Mutating a minibinder against a DUF4259 domain-containing protein

Target, a DUF4259 domain-containing protein: MHDALARLQDAAALWSTNPSTAADVIGAACDCLTADVDSPTLRIVAGISPTKGSESDDLRRWLDVALTELSLTYYREGSREGEEEALRIMARRLLAQSITPRDLTSWAYWSTTWDGTPLAADLIALDNAYHYVDAVYDGNRYPSTMAEDVDDDVIAEARRLTGDPPTIEKTEPRPLSEG

Starting minibinder: SEKIERLLSIAEYLLERYKGDPLFIVPYANAQEIYARLRALYDAGEENADTEFETNMIEKKVDGAIKWIEELKAQN

A model of the two together, with the target as the first chain:
């Protein structure tokens, strides 16, 4: 039960940053029904055609209600909260080795905005580092170990995003004014 | 559409203006990727809500590249 709902929640967060993943949301809705997780609007979402080209418009209409019926969160398209959740999901995928470090940094660049969540900033900087390495070391000048160093930094950042997130436990008592 | 054509013209300008300049290596690489995505959208010719969302995201990437270039100029 929790697994199917968690997959639907993850799919919804990823969709909020990338509408081309609408079919993943529909599939997650179908998986919920197969696992005996059901609601009236979830059935509508599961029935959306994943190949028609209008599936994201159908999700814009029905997904919020379906998630609400299941006590899940709907992330507004382009929202900071959706970007932050999507970042954690994608970081976990890197650590599970289902995507590469370059896949993660490229996703962060394309799926978040420069004025969006500050949590993406280090991954975007690492995407810039890949571009710099590729342009400078276009096959000849330096060993490919420079790209492997960037890979290591991406993995470390993914661990920070998932293993030790900056949360409410991170108490930063403001230095009181010295007056 | 007209927005895609305008964004293509901007991307082409960035690629012409900053090619080979070591100060702008990264925003130039970003402009190359932006151009490639805009060409794919233009050549596909489809107009739907998904292409509109992607075009708006690319517009933000164009704006970001321009802002970064201006920041690099101010630092140098």
């Amino acid at each position: 039960m929790h697994d199917a709902l968690a997959r639907l929640q993850d799919a919804a967060a990823l969709w909020s940053t990338n509408p081309s993943t609408a079919a993943d949301v529909i599939g997650a809705a179908c998986d919920c029904l197969t696992a005996d997780v059901d609601s009236p609007t979830l059935r509508i979402v599961a029935g959306i055609s994943p190949t028609k080209g209008s599936e994201s418009d159908d999700l814009r209409r029905w997904l919020d209600v379906a998630l609400t019926e299941l006590s899940l969160t709907y992330y507004r398209e382009g929202s900071r909260e959706g970007e932050e959740e999507a970042l954690r999901i994608m970081a976990r995928r890197l650590l599970a080795q289902s995507i590469t470090p370059r896949d993660l940094t490229s996703w962060a660049y394309w799926s978040t905005t420069w004025d969006g969540t500050p949590l993406a900033a280090d991954l975007i900087a690492l995407d810039n580092a890949y571009h710099y390495v590729d342009a400078v070391y276009d096959g000849n000048r330096y060993p490919s170990t420079m790209a492997e160093d960037v890979d290591d930094d991406v993995i470390a950042e993914a661990r920070r995003l998932t293993g030790d997130p900056p949360t409410i436990e991170k108490t930063e008592p403001r230095p009181l004014s010295e007056g | 559409s007209e927005k895609i054509e305008r964004l293509l013209s901007i991307a082409e300008y960035l690629l012409e203006r900053y090619k080979g300049d070591p100060l702008f290596i990264v925003p130039y690489a970003n402009a190359q990727e932006i151009y490639a995505r805009l060409r794919a959208l233009y050549d596909a010719g489809e107009e739907n809500a998904d292409t509109e969302f992607e075009t708006n995201m690319i517009e933000k990437k164009v704006d970001g590249a321009i802002k970064w270039i201006e920041e690099l100029k101010a630092q140098n």

All structures and binding outcomes here are computed predictions, not measurements.

1. Met57→Lys changes a residue in the binder's third helix that rests against target Ser111 and Thr113. For this mutation, the predicted binding verdict is favorable, and the mutant becomes the current lead. Lys57 still touches Ser111 and hydrogen-bonds to the target backbone at Thr17, Trp110 and Ser111. Its amine probably satisfies carbonyl oxygens that methionine cannot.

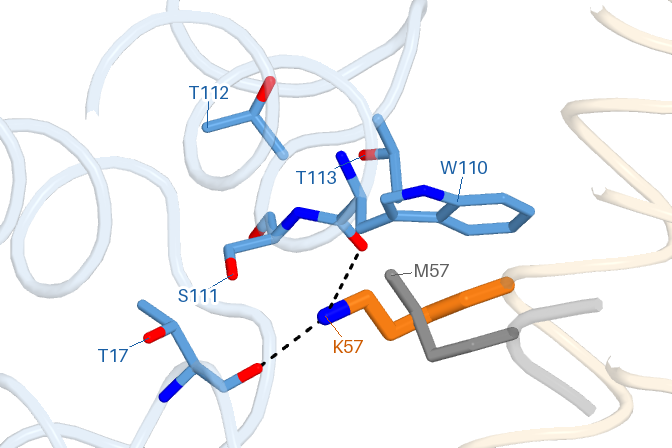
Met57→Lys near target Thr17, Trp110 and Ser111, with the old side chain gray, the new one orange and target residues blue. Throughout, dashed lines are the polar contacts of just the one model drawn; some don't hold up in repeat predictions, and the text doesn't count them.

2. Arg6→Glu alters a first-helix position with no lasting target contact, and Asn30→Arg a second-helix position touching target Tyr109. The likely effect is that binding gets stronger, and both mutations join the current lead. Arg30 stays against Tyr109, forms a salt bridge with target Asp127 and hydrogen-bonds to Asn128 and His131. Binder Glu33 also loses an unfavorable approach to Asp127. With Glu6 still off the interface, Arg30 is the plausible cause, though neither mutation is tested alone.

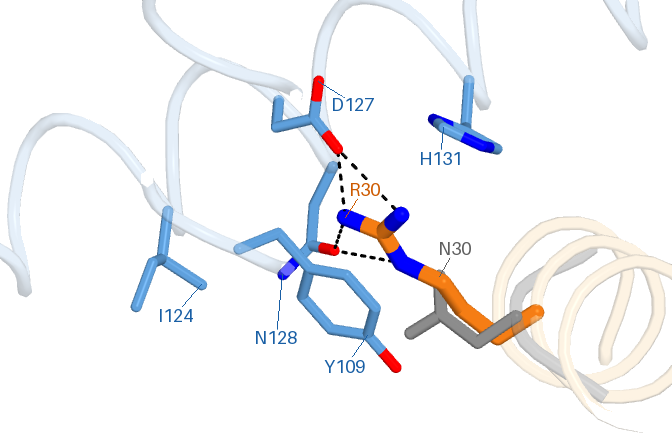
Asn30→Arg near target Tyr109, Asp127, Asn128 and His131.

3. Glu54→Phe and Lys60→Gln both fall in the third helix. Glu54 grazes target Asn18 and Pro19, while Lys60 lies along Thr113, Trp114 and Asp115, pairing with Asp115's charge. Compared with the current lead, the mutant is predicted to preserve affinity, and it is not kept. Phe54 meets Pro19, and Gln60 touches Thr113 and hydrogen-bonds to the Trp114 backbone. These contacts may offset the lost salt bridge.

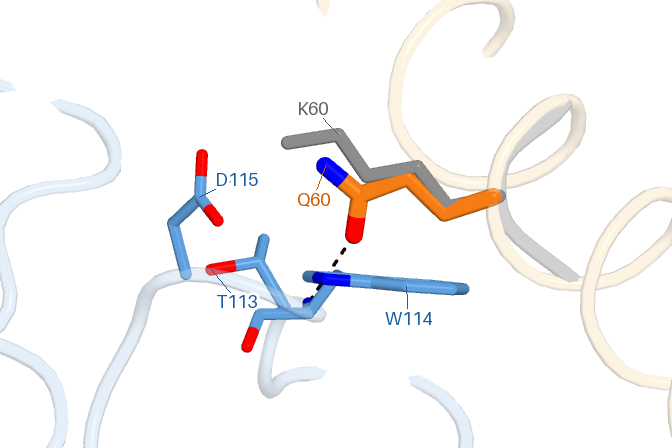
Lys60→Gln near target Thr113, Trp114 and Asp115.

4. Phe53→Ile removes a third-helix ring that contacts target Thr17, Pro19, Glu77 and Gly78. Versus the current lead, this mutant is probably the weaker binder, and it is dropped. Ile53 only brushes target Arg60 and Glu77, and binder Lys57 and Lys60 lose some contacts. Isoleucine is hydrophobic too, but seems to lack the reach and flat face this patch needs.

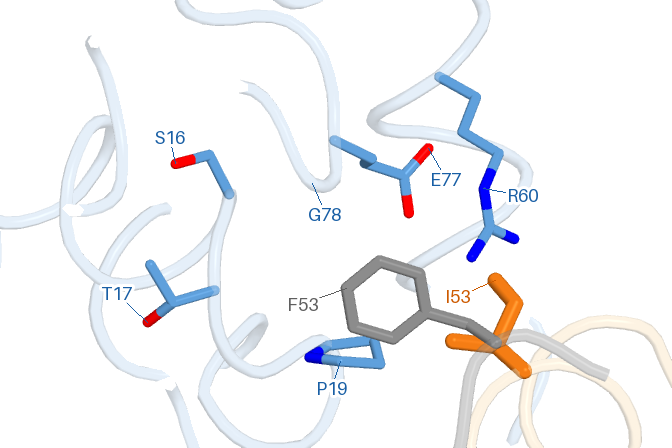
Phe53→Ile near target Thr17, Pro19, Arg60, Glu77 and Gly78.

5. Glu33→Arg reverses the charge of a second-helix residue that touches target Trp110 and His131 and hydrogen-bonds to the latter. Binding is expected to decrease sharply relative to the current lead, which stays. Arg33 retains those contacts and adds a hydrogen bond to target Ser106 and a salt bridge with Asp127, so the contacts do not explain the loss. One possibility is repulsion from binder Arg30, which already pairs with Asp127.

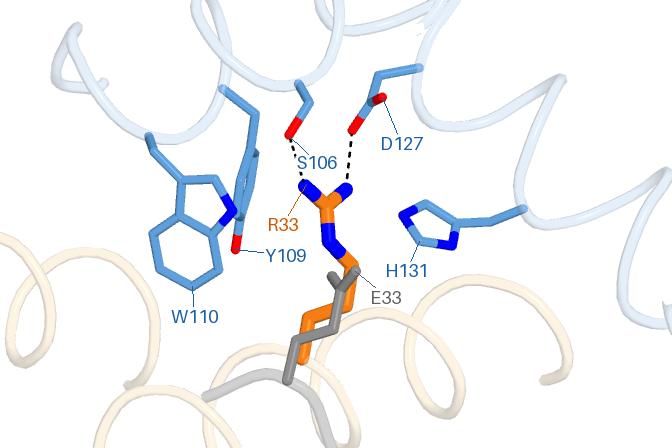
Glu33→Arg near target Ser106, Trp110, Asp127 and His131.

6. Val26→His and Lys61→Ile come together. Val26, in the second helix, sits against target Asn128 and Tyr132. Lys61, in the third, touches Tyr109 and Trp110 and hydrogen-bonds to the backbone of Tyr109 and Thr112. With these mutations, the modelled binder holds the target much more loosely, and both are discarded. His26 keeps only Tyr132, while Ile61 meets both aromatic residues but has no amine for the backbone. Either change could be responsible.

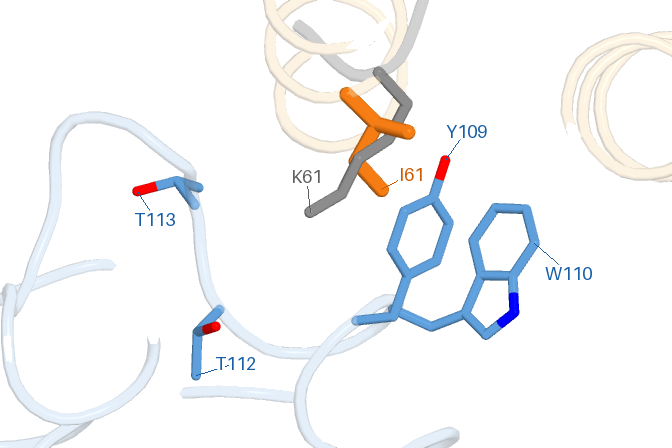
Lys61→Ile near target Tyr109, Trp110 and Thr112.

7. Arg37→Lys, at a second-helix position touching target Trp110, accompanies Phe53→Ile, which again removes the ring beside Thr17, Pro19, Glu77 and Gly78. Looking at this pair, the computed binding verdict is unfavorable, and the current lead stands. Lys37 maintains the Trp110 contact, while Ile53 again scarcely reaches the target. The result resembles Phe53→Ile alone, suggesting that Lys37 makes little difference.

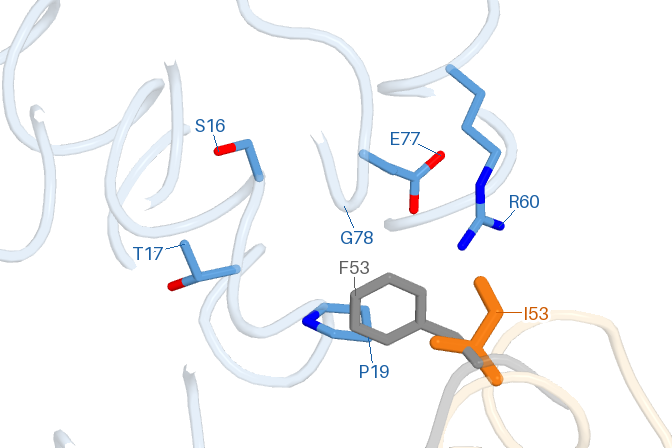
Phe53→Ile near target Thr17, Pro19, Arg60, Glu77 and Gly78.

8. Val26→Tyr enlarges the side chain lying against target Asn128 and Tyr132. The likely effect is that binding gets far weaker, so Val26 stays. Tyr26 touches the same residues, leaving no lost contact to account for the drop. A ring may be too bulky where the helix approaches the target, which would also fit the His26 mutant.

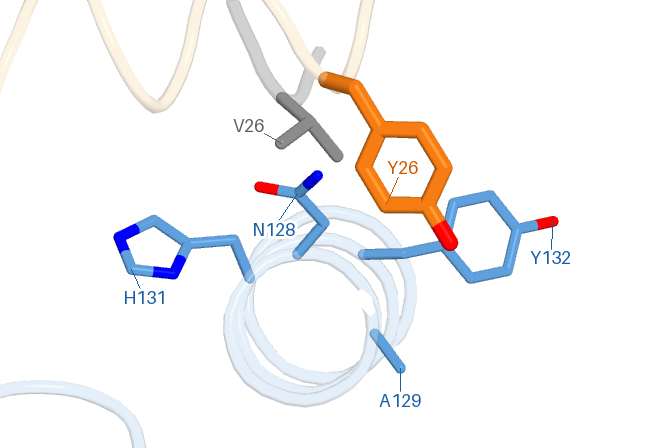
Val26→Tyr near target Asn128, His131 and Tyr132.

9. Arg30→Ser and Arg37→Gln remove positive charges from the second helix. Arg30 engages target Tyr109, Asp127, Asn128 and His131, and Arg37 leans on Trp110. Against the current lead, the mutant is predicted to reduce affinity greatly, and it is rejected. Its placement on the target is too uncertain to assign contacts. Serine is presumably too short to replace Arg30's network, but this pair alone cannot separate the mutations.

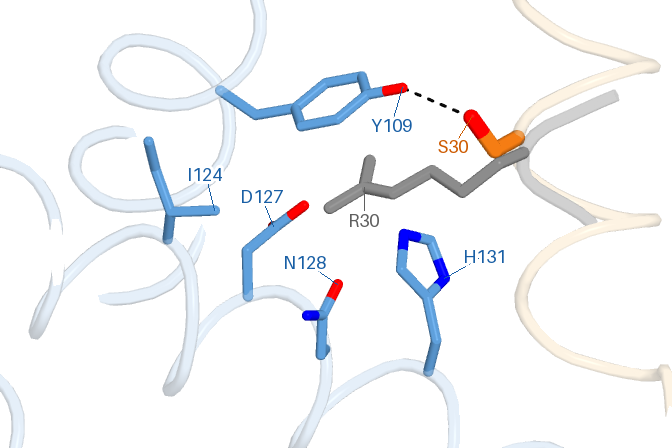
Arg30→Ser with target Tyr109, Asp127, Asn128 and His131.

10. Trp68→Asp replaces a large third-helix ring that touches target Asn128. Versus the current lead, this mutant is probably an equally good binder, and it is not carried forward. Asp68 makes no consistent target contact, while binder Ile25 settles against target Tyr132. The ring's contact therefore appears dispensable.

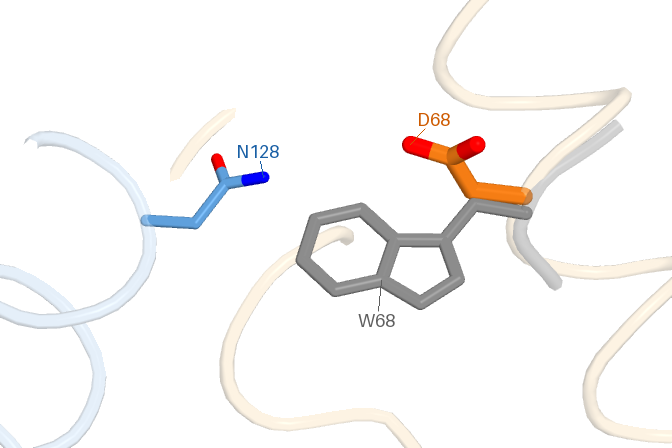
Trp68→Asp near target Asn128.

11. Glu33→Gln neutralizes the residue beside target Trp110 and His131. Lys57→Thr shortens the one that bonds to the Thr17 and Trp110 backbone and lies against Ser111 and Thr113. Binding is expected to fall far below that of the current lead, so neither is kept. Gln33 retains Trp110 and the His131 hydrogen bond, but Thr57 only skims Trp110 and Thr113. The missing backbone bonds are a plausible cause, though losing Glu33's charge may also matter.

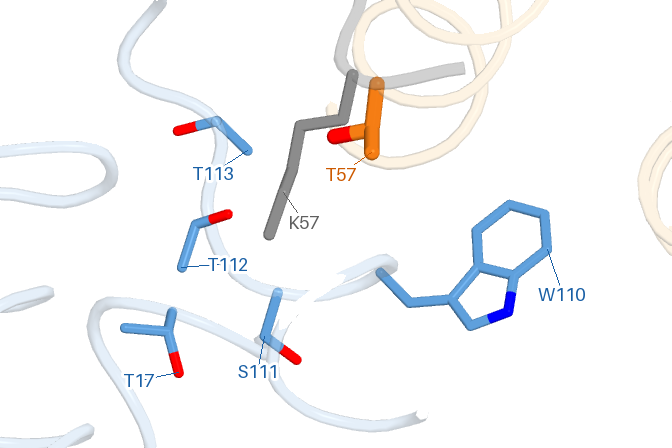
Lys57→Thr near target Thr17, Trp110, Ser111 and Thr113.

12. Arg30→Lys changes the partner of target Asp127, Asn128 and His131, while Lys57→Glu reverses the charge facing the Thr17 and Trp110 backbone. With both in place, the binder is predicted to bind much more loosely, and the current lead remains. Lys30 preserves the salt bridge and the Asn128 hydrogen bond, though not the bond to His131. Glu57 merely grazes Thr113, and binder Phe53 loses target Thr17 and Gly78. A carboxylate cannot donate hydrogen bonds to carbonyls, making Glu57 the likelier, though unproven, cause.

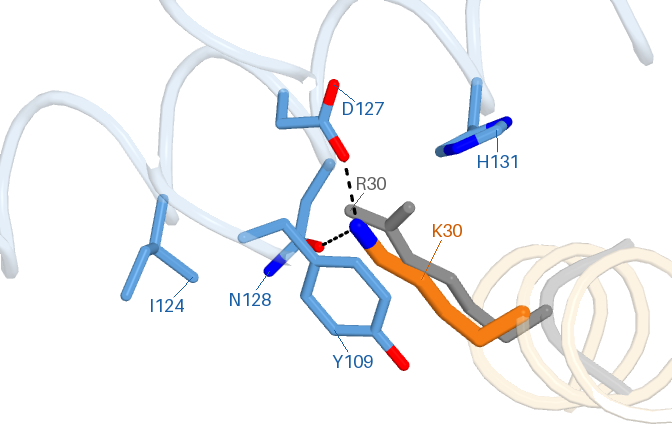
Arg30→Lys near target Tyr109, Asp127, Asn128 and His131.

13. Glu33→Ser and Arg37→Leu alter neighboring helix turns that both touch target Trp110, with Glu33 also bonding to His131. For this mutant, the predicted binding verdict is strongly unfavorable, and it is set aside. Both new residues still meet Trp110, but Ser33 loses His131 entirely. Its short reach may be to blame, although an effect of Leu37 cannot be excluded.

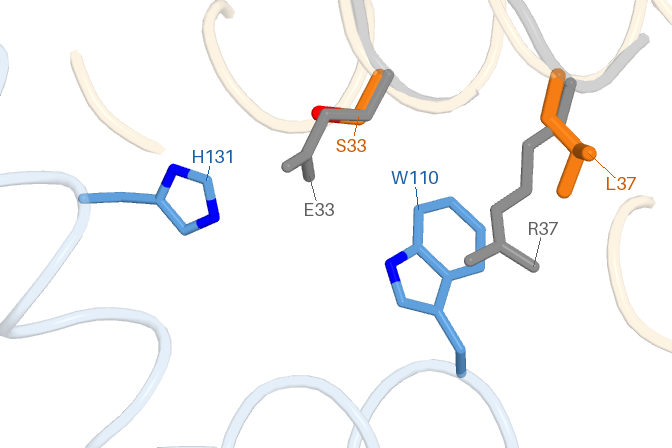
Glu33→Ser and Arg37→Leu near target Trp110 and His131.

14. Arg37→Gln, now alone, removes the charge resting against target Trp110. The likely effect is that binding gets neither stronger nor weaker, and the current lead keeps Arg37. Gln37 makes the same contact, so positive charge seems unnecessary here. This points to Arg30→Ser as the main liability in mutant 9.

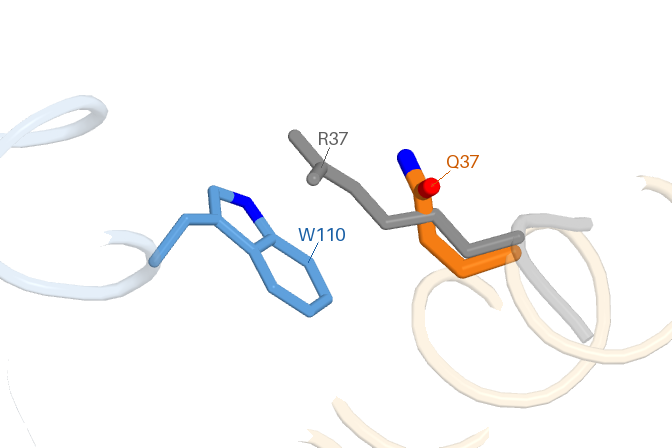
Arg37→Gln near target Trp110.

15. Arg30→Tyr replaces the salt-bridge partner of target Asp127, and Trp68→Tyr shrinks the ring beside Asn128. Compared with the current lead, the pair is predicted to maintain affinity, and it is not adopted. Tyr30 lies against target Tyr109, Asn128 and His131 and hydrogen-bonds to Asp127 and Asn128, including the latter's backbone. Tyr68 hardly reaches Asn128. A large side chain that donates hydrogen bonds can apparently stand in for arginine without carrying a charge.

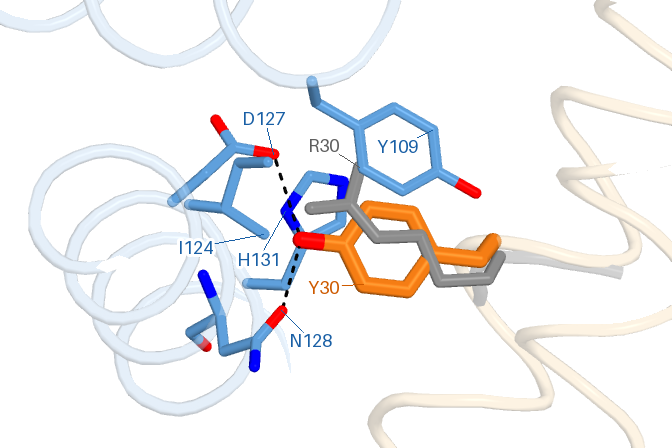
Arg30→Tyr near target Tyr109, Asp127, Asn128 and His131.

16. Arg30→Ile takes away the polar group bonded to target Asp127, Asn128 and His131, and Phe53→Ala removes the ring beside Pro19 and its neighbors. Versus the current lead, this mutant is probably a far weaker binder, and it is discarded. No reliable bound arrangement emerges. Isoleucine cannot form side-chain hydrogen bonds and alanine offers little surface, so both helices may lose an anchor.

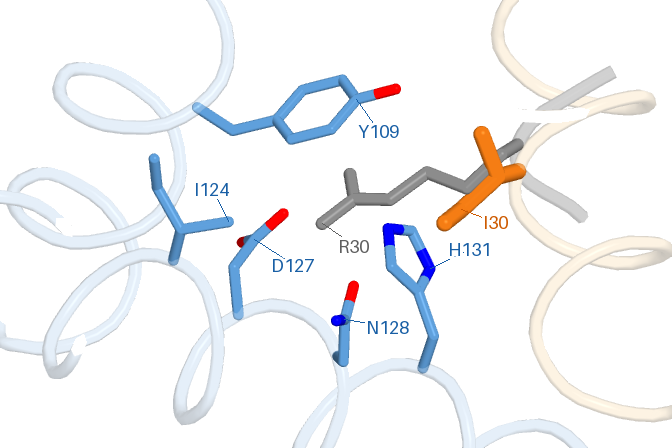
Arg30→Ile with target Tyr109, Asp127, Asn128 and His131.

17. Ile25→Phe enlarges a second-helix residue that just brushes target Ala135 and Val136, while Glu33→Asp shortens the one contacting Trp110 and His131. Binding is expected to decrease relative to the current lead, which is retained. Phe25 settles against Ala135, and Asp33 keeps Trp110 but loses His131. Charge alone may be insufficient at position 33, although Phe25 could share the blame.

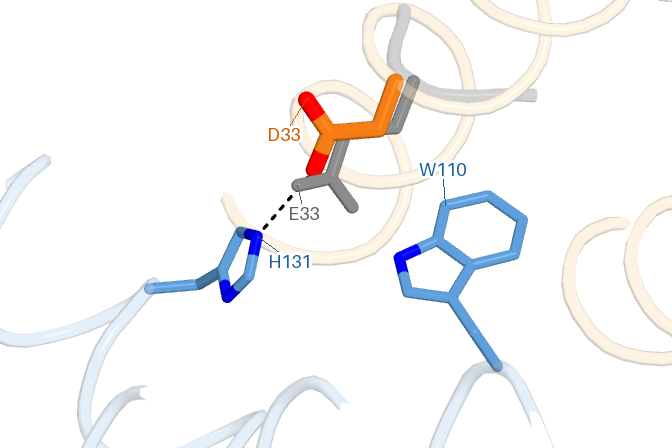
Glu33→Asp near target Trp110 and His131.

The best design overall is mutant 2, which carries Arg6→Glu, Asn30→Arg and Met57→Lys. It is predicted to bind far better than the starting design, with a confidently modelled interface.

Final sequence: SEKIEELLSIAEYLLERYKGDPLFIVPYARAQEIYARLRALYDAGEENADTEFETNKIEKKVDGAIKWIEELKAQN

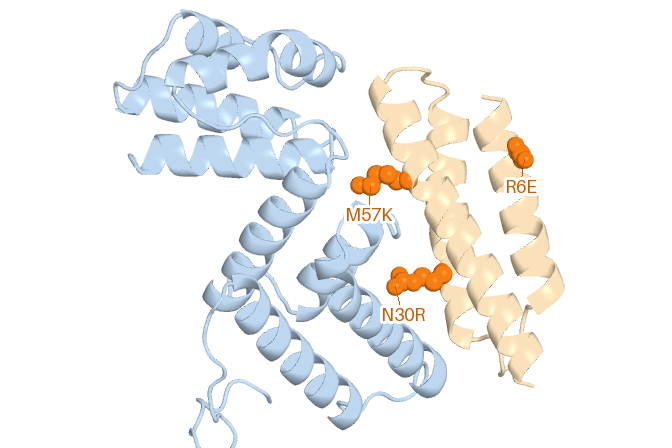
The final complex, with the target pale blue, the binder pale orange and side chains that differ from the start as orange spheres.

Against this target, the predictions favor long hydrogen-bond donors on the binder's second and third helices. Position 30 suits arginine, or apparently tyrosine, reaching target Asp127, Asn128 and His131. Position 57 suits lysine, whose amine meets the target backbone at Thr17 and Trp110. Binder Lys61 makes similar bonds at target Tyr109 and Thr112, though its contribution is never isolated. Around these, the predictions prefer an aromatic Phe53 by target Pro19, a compact Val26 against Asn128 and Tyr132, and Glu33 reaching His131. Binder positions 37 and 68 look more tolerant, as may 54 and 60.

The predictions argue against rings at binder position 26, arginine at 33 and smaller side chains at 53. With less certainty, because the mutations come in pairs, they also disfavor serine or isoleucine at 30, shorter residues at 33, and threonine or glutamate at 57. Extra contacts alone, as Arg33 shows, do not ensure stronger predicted binding.